# Editing a minibinder against a CGNR zinc finger protein

The target is a CGNR zinc finger domain-containing protein from Euzebya.

Target sequence: MDYGHYTTRTMAETVGLANALANADETPDDDVIRDLVKRFEVGDDPLDIDGLSHLAGRLRQVFTAEALDEKVRVLNDLIALYQPHPHVVDHDGQGYHMHYVPPSAGHLRCIGASMTMALALVLCDYGADRLGVCPACDDVFVDTTRNGRQRFCSRTCANRVHVAAHRARSSGGDEA

Starting binder sequence: PPIDIDDYDNPQELAAAILAFLEANEGYDLEEYRETLEAIADGDMDDDDAEEMLDFFLDFIEENFGQ

Computed backbone of the complex, before any changes:
Amino acid sequence: MDYGHYTTRTMAETVGLANALANADETPDDDVIRDLVKRFEVGDDPLDIDGLSHLAGRLRQVFTAEALDEKVRVLNDLIALYQPHPHVVDHDGQGYHMHYVPPSAGHLRCIGASMTMALALVLCDYGADRLGVCPACDDVFVDTTRNGRQRFCSRTCANRVHVAAHRARSSGGDEA
Amino acid sequence: PPIDIDDYDNPQELAAAILAFLEANEGYDLEEYRETLEAIADGDMDDDDAEEMLDFFLDFIEENFGQ
């Protein structure tokens, strides 16, 4: 299913942008931001940091909002703002797939429309439970596991919490 | 495949196999993960926590040592 290739690639970029610009204590260097969105061919053009930070914050809200209707409201606001235009393309000979930006769109609209549509497709096709927030570091993530039971954004965060819980049980158990 | 999950009947044996495989193949930051894998191998970790950690390690091994 070609939705998997588009969604997987764009979701990694979406998660990266949301975490770097909406969860980090400091704004990253321009080179870090350029690397996160390099597939959108920004090149040496000036980065719209304010626009990207607003996008990242709203993308993060889709993950962090507890109510499903708020997740959907934020997504629909983003769709209205970036105005994705669905069309069918075969850019690299890898088969026809959906694209959501016109060729002449400015960089922020291309990034915003593509990332918003990737989130919307995950929510609609796989469910909002796939959109997670890591309890260890507050980073957002997409659960790509078959069983949908991923709780942490990474092996590192999961390991740290599970080791601490194991140590706590072992200390309590040793007194018995 | 480097680790065939079908060869192991339970998460304890799978965790022990993962630990042995990682020790034999590369000096990763295994020190950080050794305690976790040993706890799973000893049956001292909650089943859901153990399953999540094992899934992360199997994905890591497949990406880095698969084919």

Every structure here is predicted, and every outcome is computed from the modelled interface rather than measured.

## 1. E35K and F57L

True or false: with E35K and F57L, the binder is predicted to bind less well than the starting design.

Prediction: True, far less well. In the starting binder, Glu35 forms a salt bridge with target Arg167, and Phe57 rests against target Arg155. The variant has no reliable modelled placement. Lysine may repel Arg167, and leucine may cover Arg155 poorly, but the two effects cannot be separated.

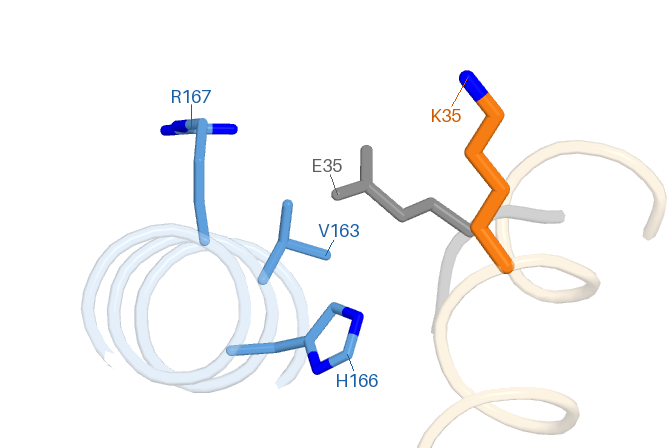
E35K near target Val163, His166 and Arg167, with the old side chain gray, the new one orange and target residues blue. Throughout, dashed lines are the polar contacts of just the one model drawn; only those that persist from model to model count as bonds in the text.

## 2. A39N, D44W and D48W

With A39N, D44W and D48W, would you expect a stronger or weaker binder?

Prediction: Much weaker. Beforehand, binder Ala39 touches target His166, Asp44 makes a backbone hydrogen bond to target Arg169, and Asp48 grazes target Arg149 and Arg151. Afterward, no convincing complex emerges. Trading two acids for bulky tryptophans plausibly suits this arginine-rich surface badly.

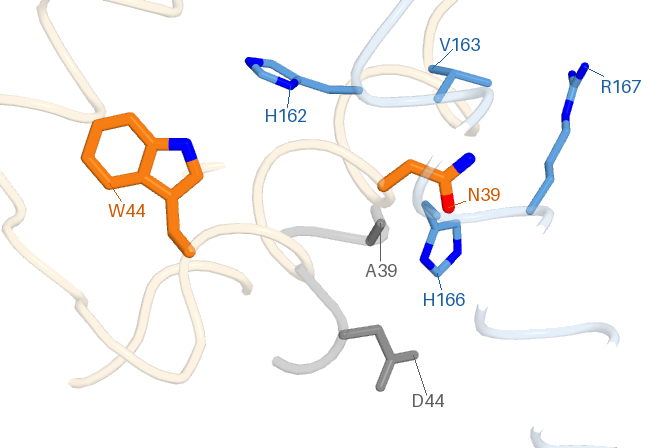
D44W and A39N, laid onto the earlier design's pose, with target His162, Val163, His166 and Arg167.

## 3. Y33F, F56H and F57I

What are Y33F, F56H and F57I likely to do to binding?

Prediction: Likely diminish it greatly. All three original binder rings lie against target Arg155, and Phe56 also reaches target Gln150, Ser154 and Ala158. The variant's position is uncertain, perhaps because so much of that aromatic cluster changes at once.

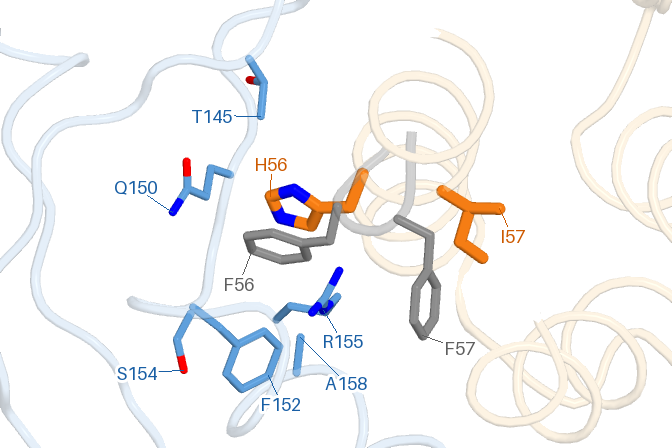
F56H and F57I with target Gln150, Ser154, Arg155 and Ala158.

## 4. E35Q, D48E and F57Y

Which direction does predicted affinity move with E35Q, D48E and F57Y?

Prediction: Sharply downward. On the binder, Gln35 removes the charge paired with target Arg167, Glu48 lengthens a peripheral acid, and Tyr57 adds a hydroxyl to a ring beside target Arg155. With no dependable pose, contacts cannot explain why such conservative edits cost so much.

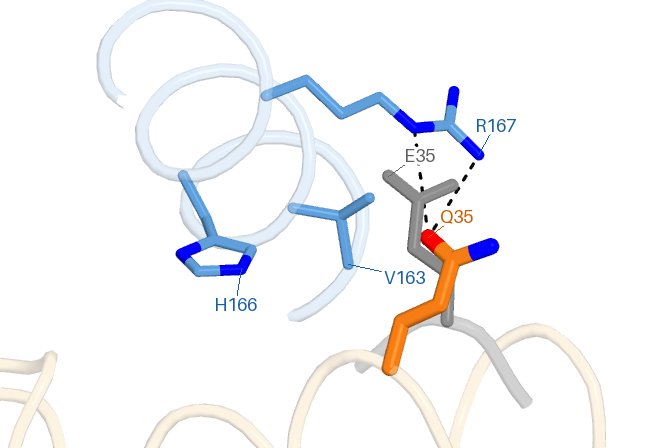
E35Q with target Val163, His166 and Arg167.

## 5. E35I, D46G and F60H

What do E35I, D46G and F60H do to binding?

Prediction: They strengthen it greatly. Ile35, on the binder's second helix, gives up the salt bridge to target Arg167 and settles against Val163 and His166, a patch that seems to suit a nonpolar side chain. His60, on the third helix, keeps phenylalanine's contact with target Arg155 and adds a hydrogen bond. Loop residue Gly46 loses only a glancing contact with target Arg169.

The gain comes although binder Ala39 and Glu52 shed some contacts, and no single edit can claim it. All three are carried forward as the running best.

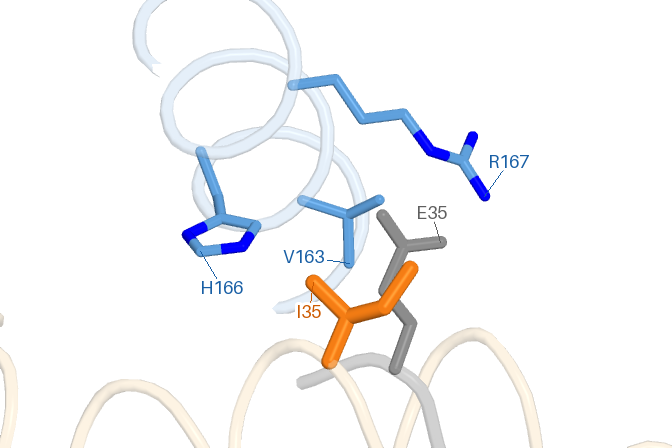
E35I with target Val163, His166 and Arg167.

## 6. E32L, I35F and F57E

Do E32L, I35F and F57E weaken or strengthen binding?

Prediction: They weaken it severely. Binder Phe35 still meets target Val163 and His166 and adds Arg167, while binder Glu57 gains a salt bridge to target Arg155. However, binder residue 32 shifts its backbone hydrogen bond from target Asn159 to Arg155, and binder His60 loses its hydrogen bond to that arginine. The rearrangement may cost more than the new contacts return.

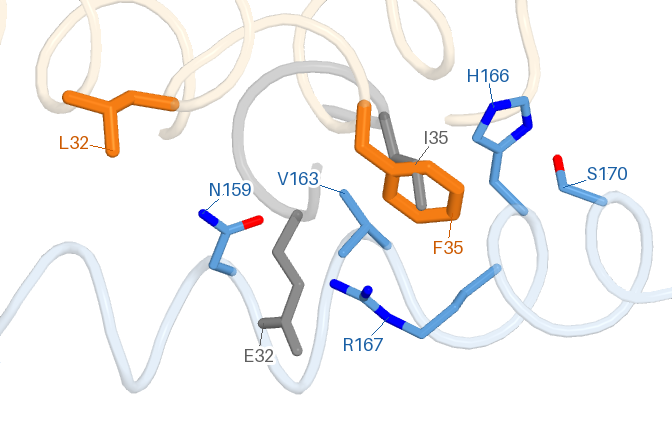
I35F and E32L with target Asn159, Val163, His166 and Arg167.

## 7. A39L and E51A

True or false: with A39L and E51A, predicted binding falls short of the running best.

Prediction: False; it binds better. Binder Leu39 lies against target His166, which alanine hardly reaches, plausibly extending the nonpolar contact begun by Ile35 one turn away. Binder Ala51 gives up a hydrogen bond to target Asn147. Elsewhere, binder Glu32 gains contact with target Val163 and a salt bridge to Arg167, and binder Phe56 reaches target Cys153. Both edits join the running best.

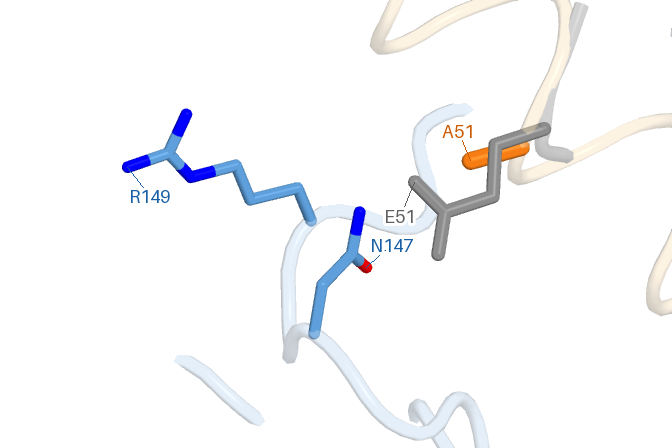
E51A with target Asn147 and Arg149.

## 8. Y33E and M53Y

If Y33E and M53Y are made, would you call the result a stronger or weaker binder?

Prediction: Far weaker. Binder Glu33 replaces ring contacts on target Arg155 and Asn159 with a salt bridge to Arg155. Binder Met53 fits against target Ala158, Asn159 and His162, whereas Tyr53 meets Arg155 and hydrogen-bonds to Asn159, leaving Ala158 and His162. A rigid ring may not fit where flexible methionine does.

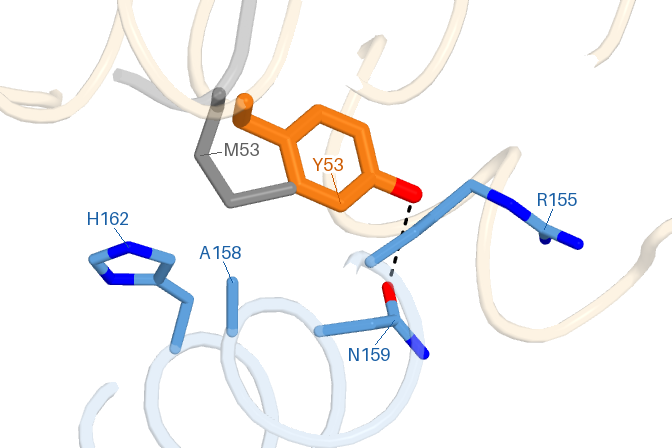
M53Y with target Arg155, Ala158, Asn159 and His162.

## 9. Y33V and L39A

What are Y33V and L39A likely to do to binding?

Prediction: Likely diminish it. Binder Val33 only brushes target Arg155 and Asn159, and returning binder position 39 to alanine forfeits contact with target His166. Both side chains seem too short for their partners, and a new salt bridge from binder Glu31 to target Arg167 does not compensate.

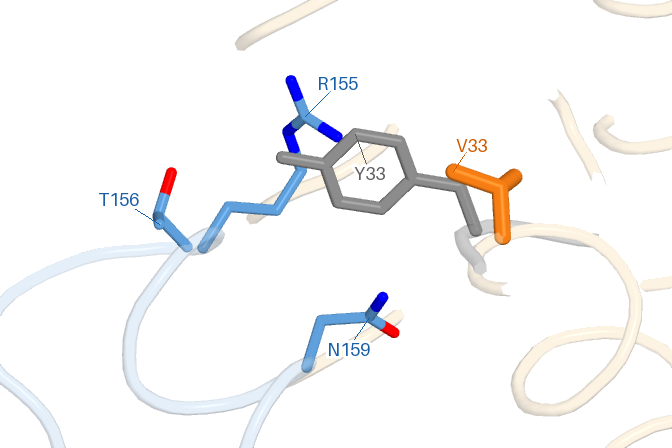
Y33V with target Arg155, Thr156 and Asn159.

## 10. M45T, D49K and H60E

Which way does predicted affinity move with M45T, D49K and H60E?

Prediction: Steeply downward. In the running best, Met45 and Asp49 touch target His162, Asp49 pairs with target Arg151, and His60 hydrogen-bonds to target Arg155. The variant cannot be placed with confidence. Repulsion between binder Lys49 and target Arg151 is one reasonable suspect.

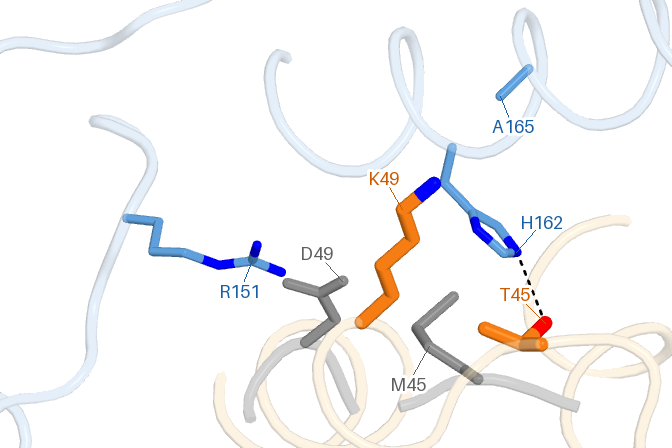
D49K and M45T with target Arg151, His162 and Ala165.

## 11. E32H and E52R

What do E32H and E52R do to binding?

Prediction: They weaken it greatly. Before the edits, binder Glu32 pairs with target Arg167, and binder Glu52 hydrogen-bonds to the backbone of target Arg151 and Phe152. No trustworthy pose remains afterward. Arginine cannot accept hydrogen bonds as a carboxylate does, and losing both acids probably reduces attraction to this positive surface.

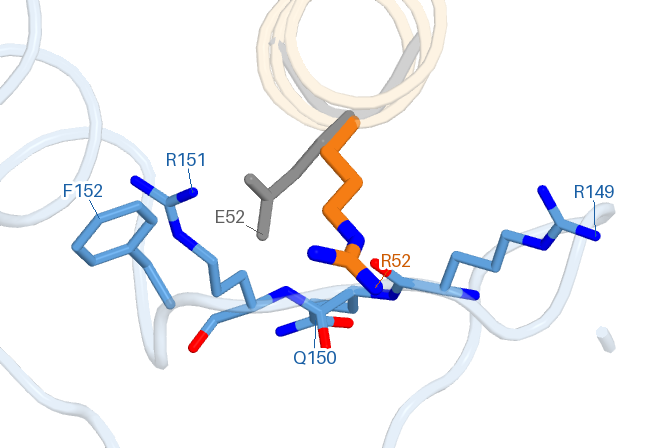
E52R, laid onto the earlier design's pose, with target Arg149, Gln150, Arg151 and Phe152.

## 12. F56G and L58P

Do F56G and L58P weaken or strengthen binding?

Prediction: They weaken it. Binder Phe56 spans target Gln150, Cys153, Ser154, Arg155 and Ala158, while glycine merely skims Arg155. Binder position 58 makes no lasting target contact before or after, but proline and glycine could both destabilize the third helix. Binder Glu32 also loses its salt bridge, and His60 its hydrogen bond.

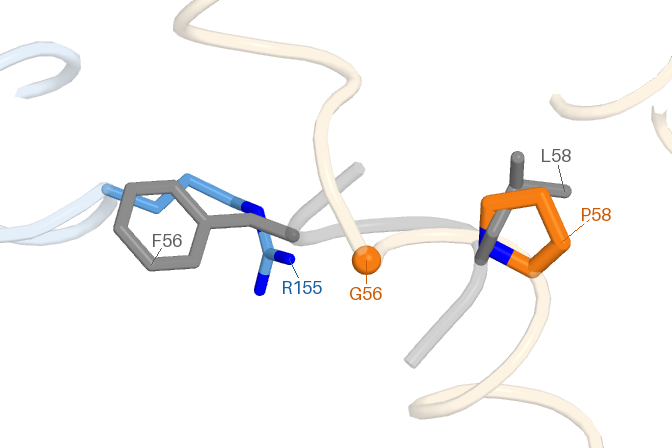
F56G and L58P near target Arg155, with the old binder laid onto the new pose.

## 13. Y33D and D55E

True or false: with Y33D and D55E, the binder is expected to bind less well than the running best.

Prediction: False; it binds about as well. Binder Asp33 replaces ring packing with a salt bridge to target Arg155 and a hydrogen bond to Asn159. Binder Glu55 reaches target Thr145 and the backbone of Arg146. These gains may offset losses elsewhere, including binder Glu32's bonds to target Asn159 and Arg167. Neither edit is kept.

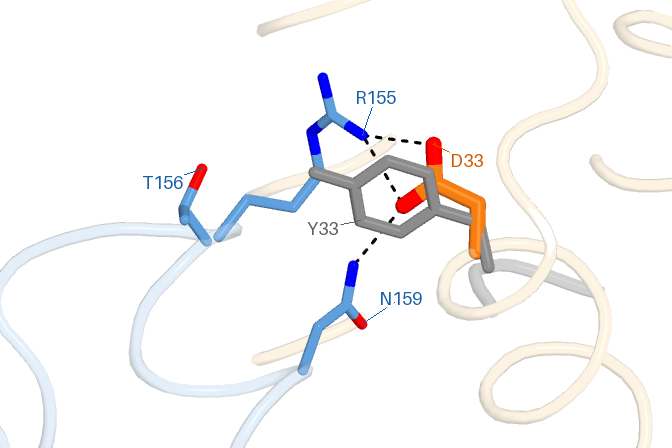
Y33D with target Arg155, Thr156 and Asn159.

## 14. E52A, D55Y and F57M

Would you expect E52A, D55Y and F57M to give a stronger or weaker binder?

Prediction: Much weaker. Binder Ala52 lacks the carboxylate that holds the target backbone, Met57 removes a ring from beside target Arg155, and Tyr55 adds bulk where aspartate scarcely meets target Thr145. Any of these might contribute, and the modelled complex is too uncertain to say which.

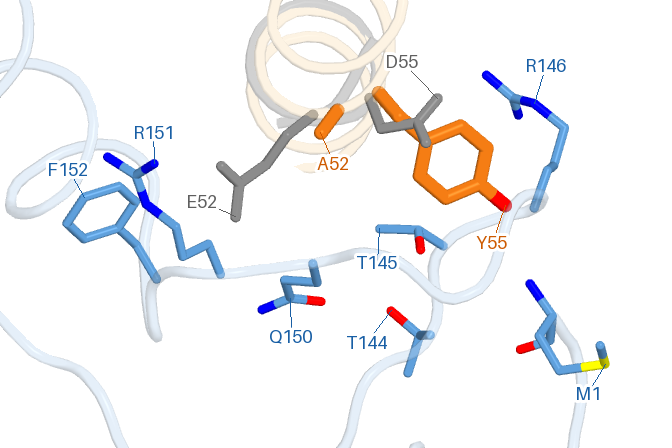
E52A and D55Y, laid onto the earlier design's pose, with target Thr145, Arg146, Arg151 and Phe152.

## 15. E52P and F57V

What are E52P and F57V likely to do to binding?

Prediction: Likely diminish it sharply. Binder Pro52 cannot reproduce glutamate's hydrogen bonds to target Arg151 and Phe152 and may distort the third helix, while Val57 offers target Arg155 less surface. These are inferences, since the variant finds no well-defined pose.

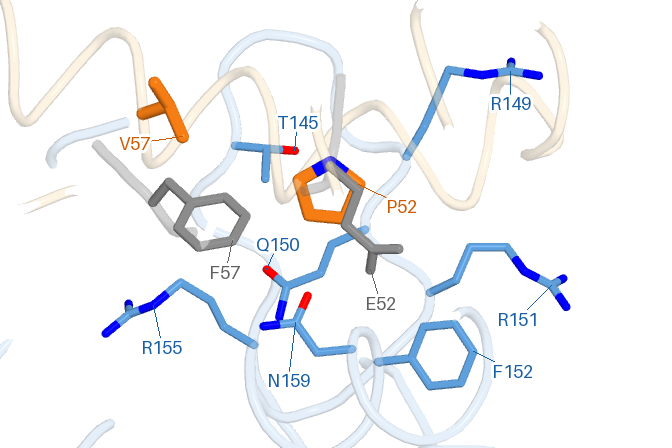
E52P and F57V with target Gln150, Arg151, Phe152 and Arg155.

## What this target wants

The overall best is variant 7, carrying E35I, A39L, D46G, E51A and F60H. Its interface is confidently modelled, and it is predicted to bind far better than the starting design.

Final binder sequence: PPIDIDDYDNPQELAAAILAFLEANEGYDLEEYRITLELIADGDMGDDDAAEMLDFFLDHIEENFGQ

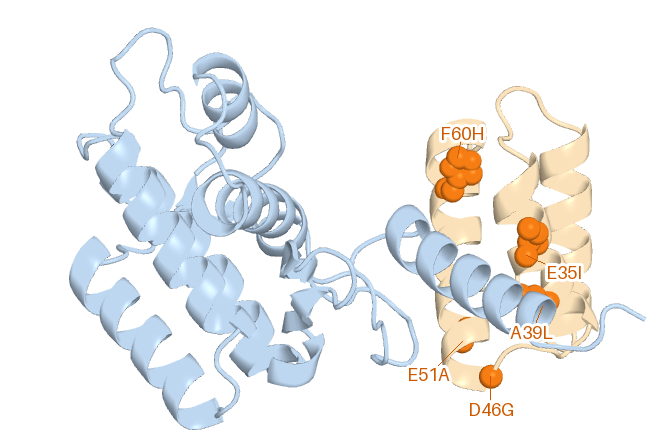
The final complex, with the target pale blue, the binder pale orange and side chains that differ from the start as orange spheres.

Because edits always come in groups, lessons about single positions are inferences. On the binder's second helix, the predictions favor aliphatic Ile35 and Leu39 against the target's Val163 and His166 patch, with Thr36 hydrogen-bonding to target Asn159. Around target Arg155 they favor the binder's rings: Tyr33, Phe56, Phe57 and hydrogen-bonding His60, although Asp33 is tolerated alongside Glu55. They also favor flexible binder Met53 against target Ala158 and His162, and well-placed binder acids: Glu32 for target Arg167, Asp49 for target Arg151, and Glu52 for the target's loop backbone.

The predictions argue against positive charges facing the target's arginines, proline or glycine in the binder's third helix, and replacing binder Glu52 or Phe57, since every variant that alters either is predicted to bind far worse.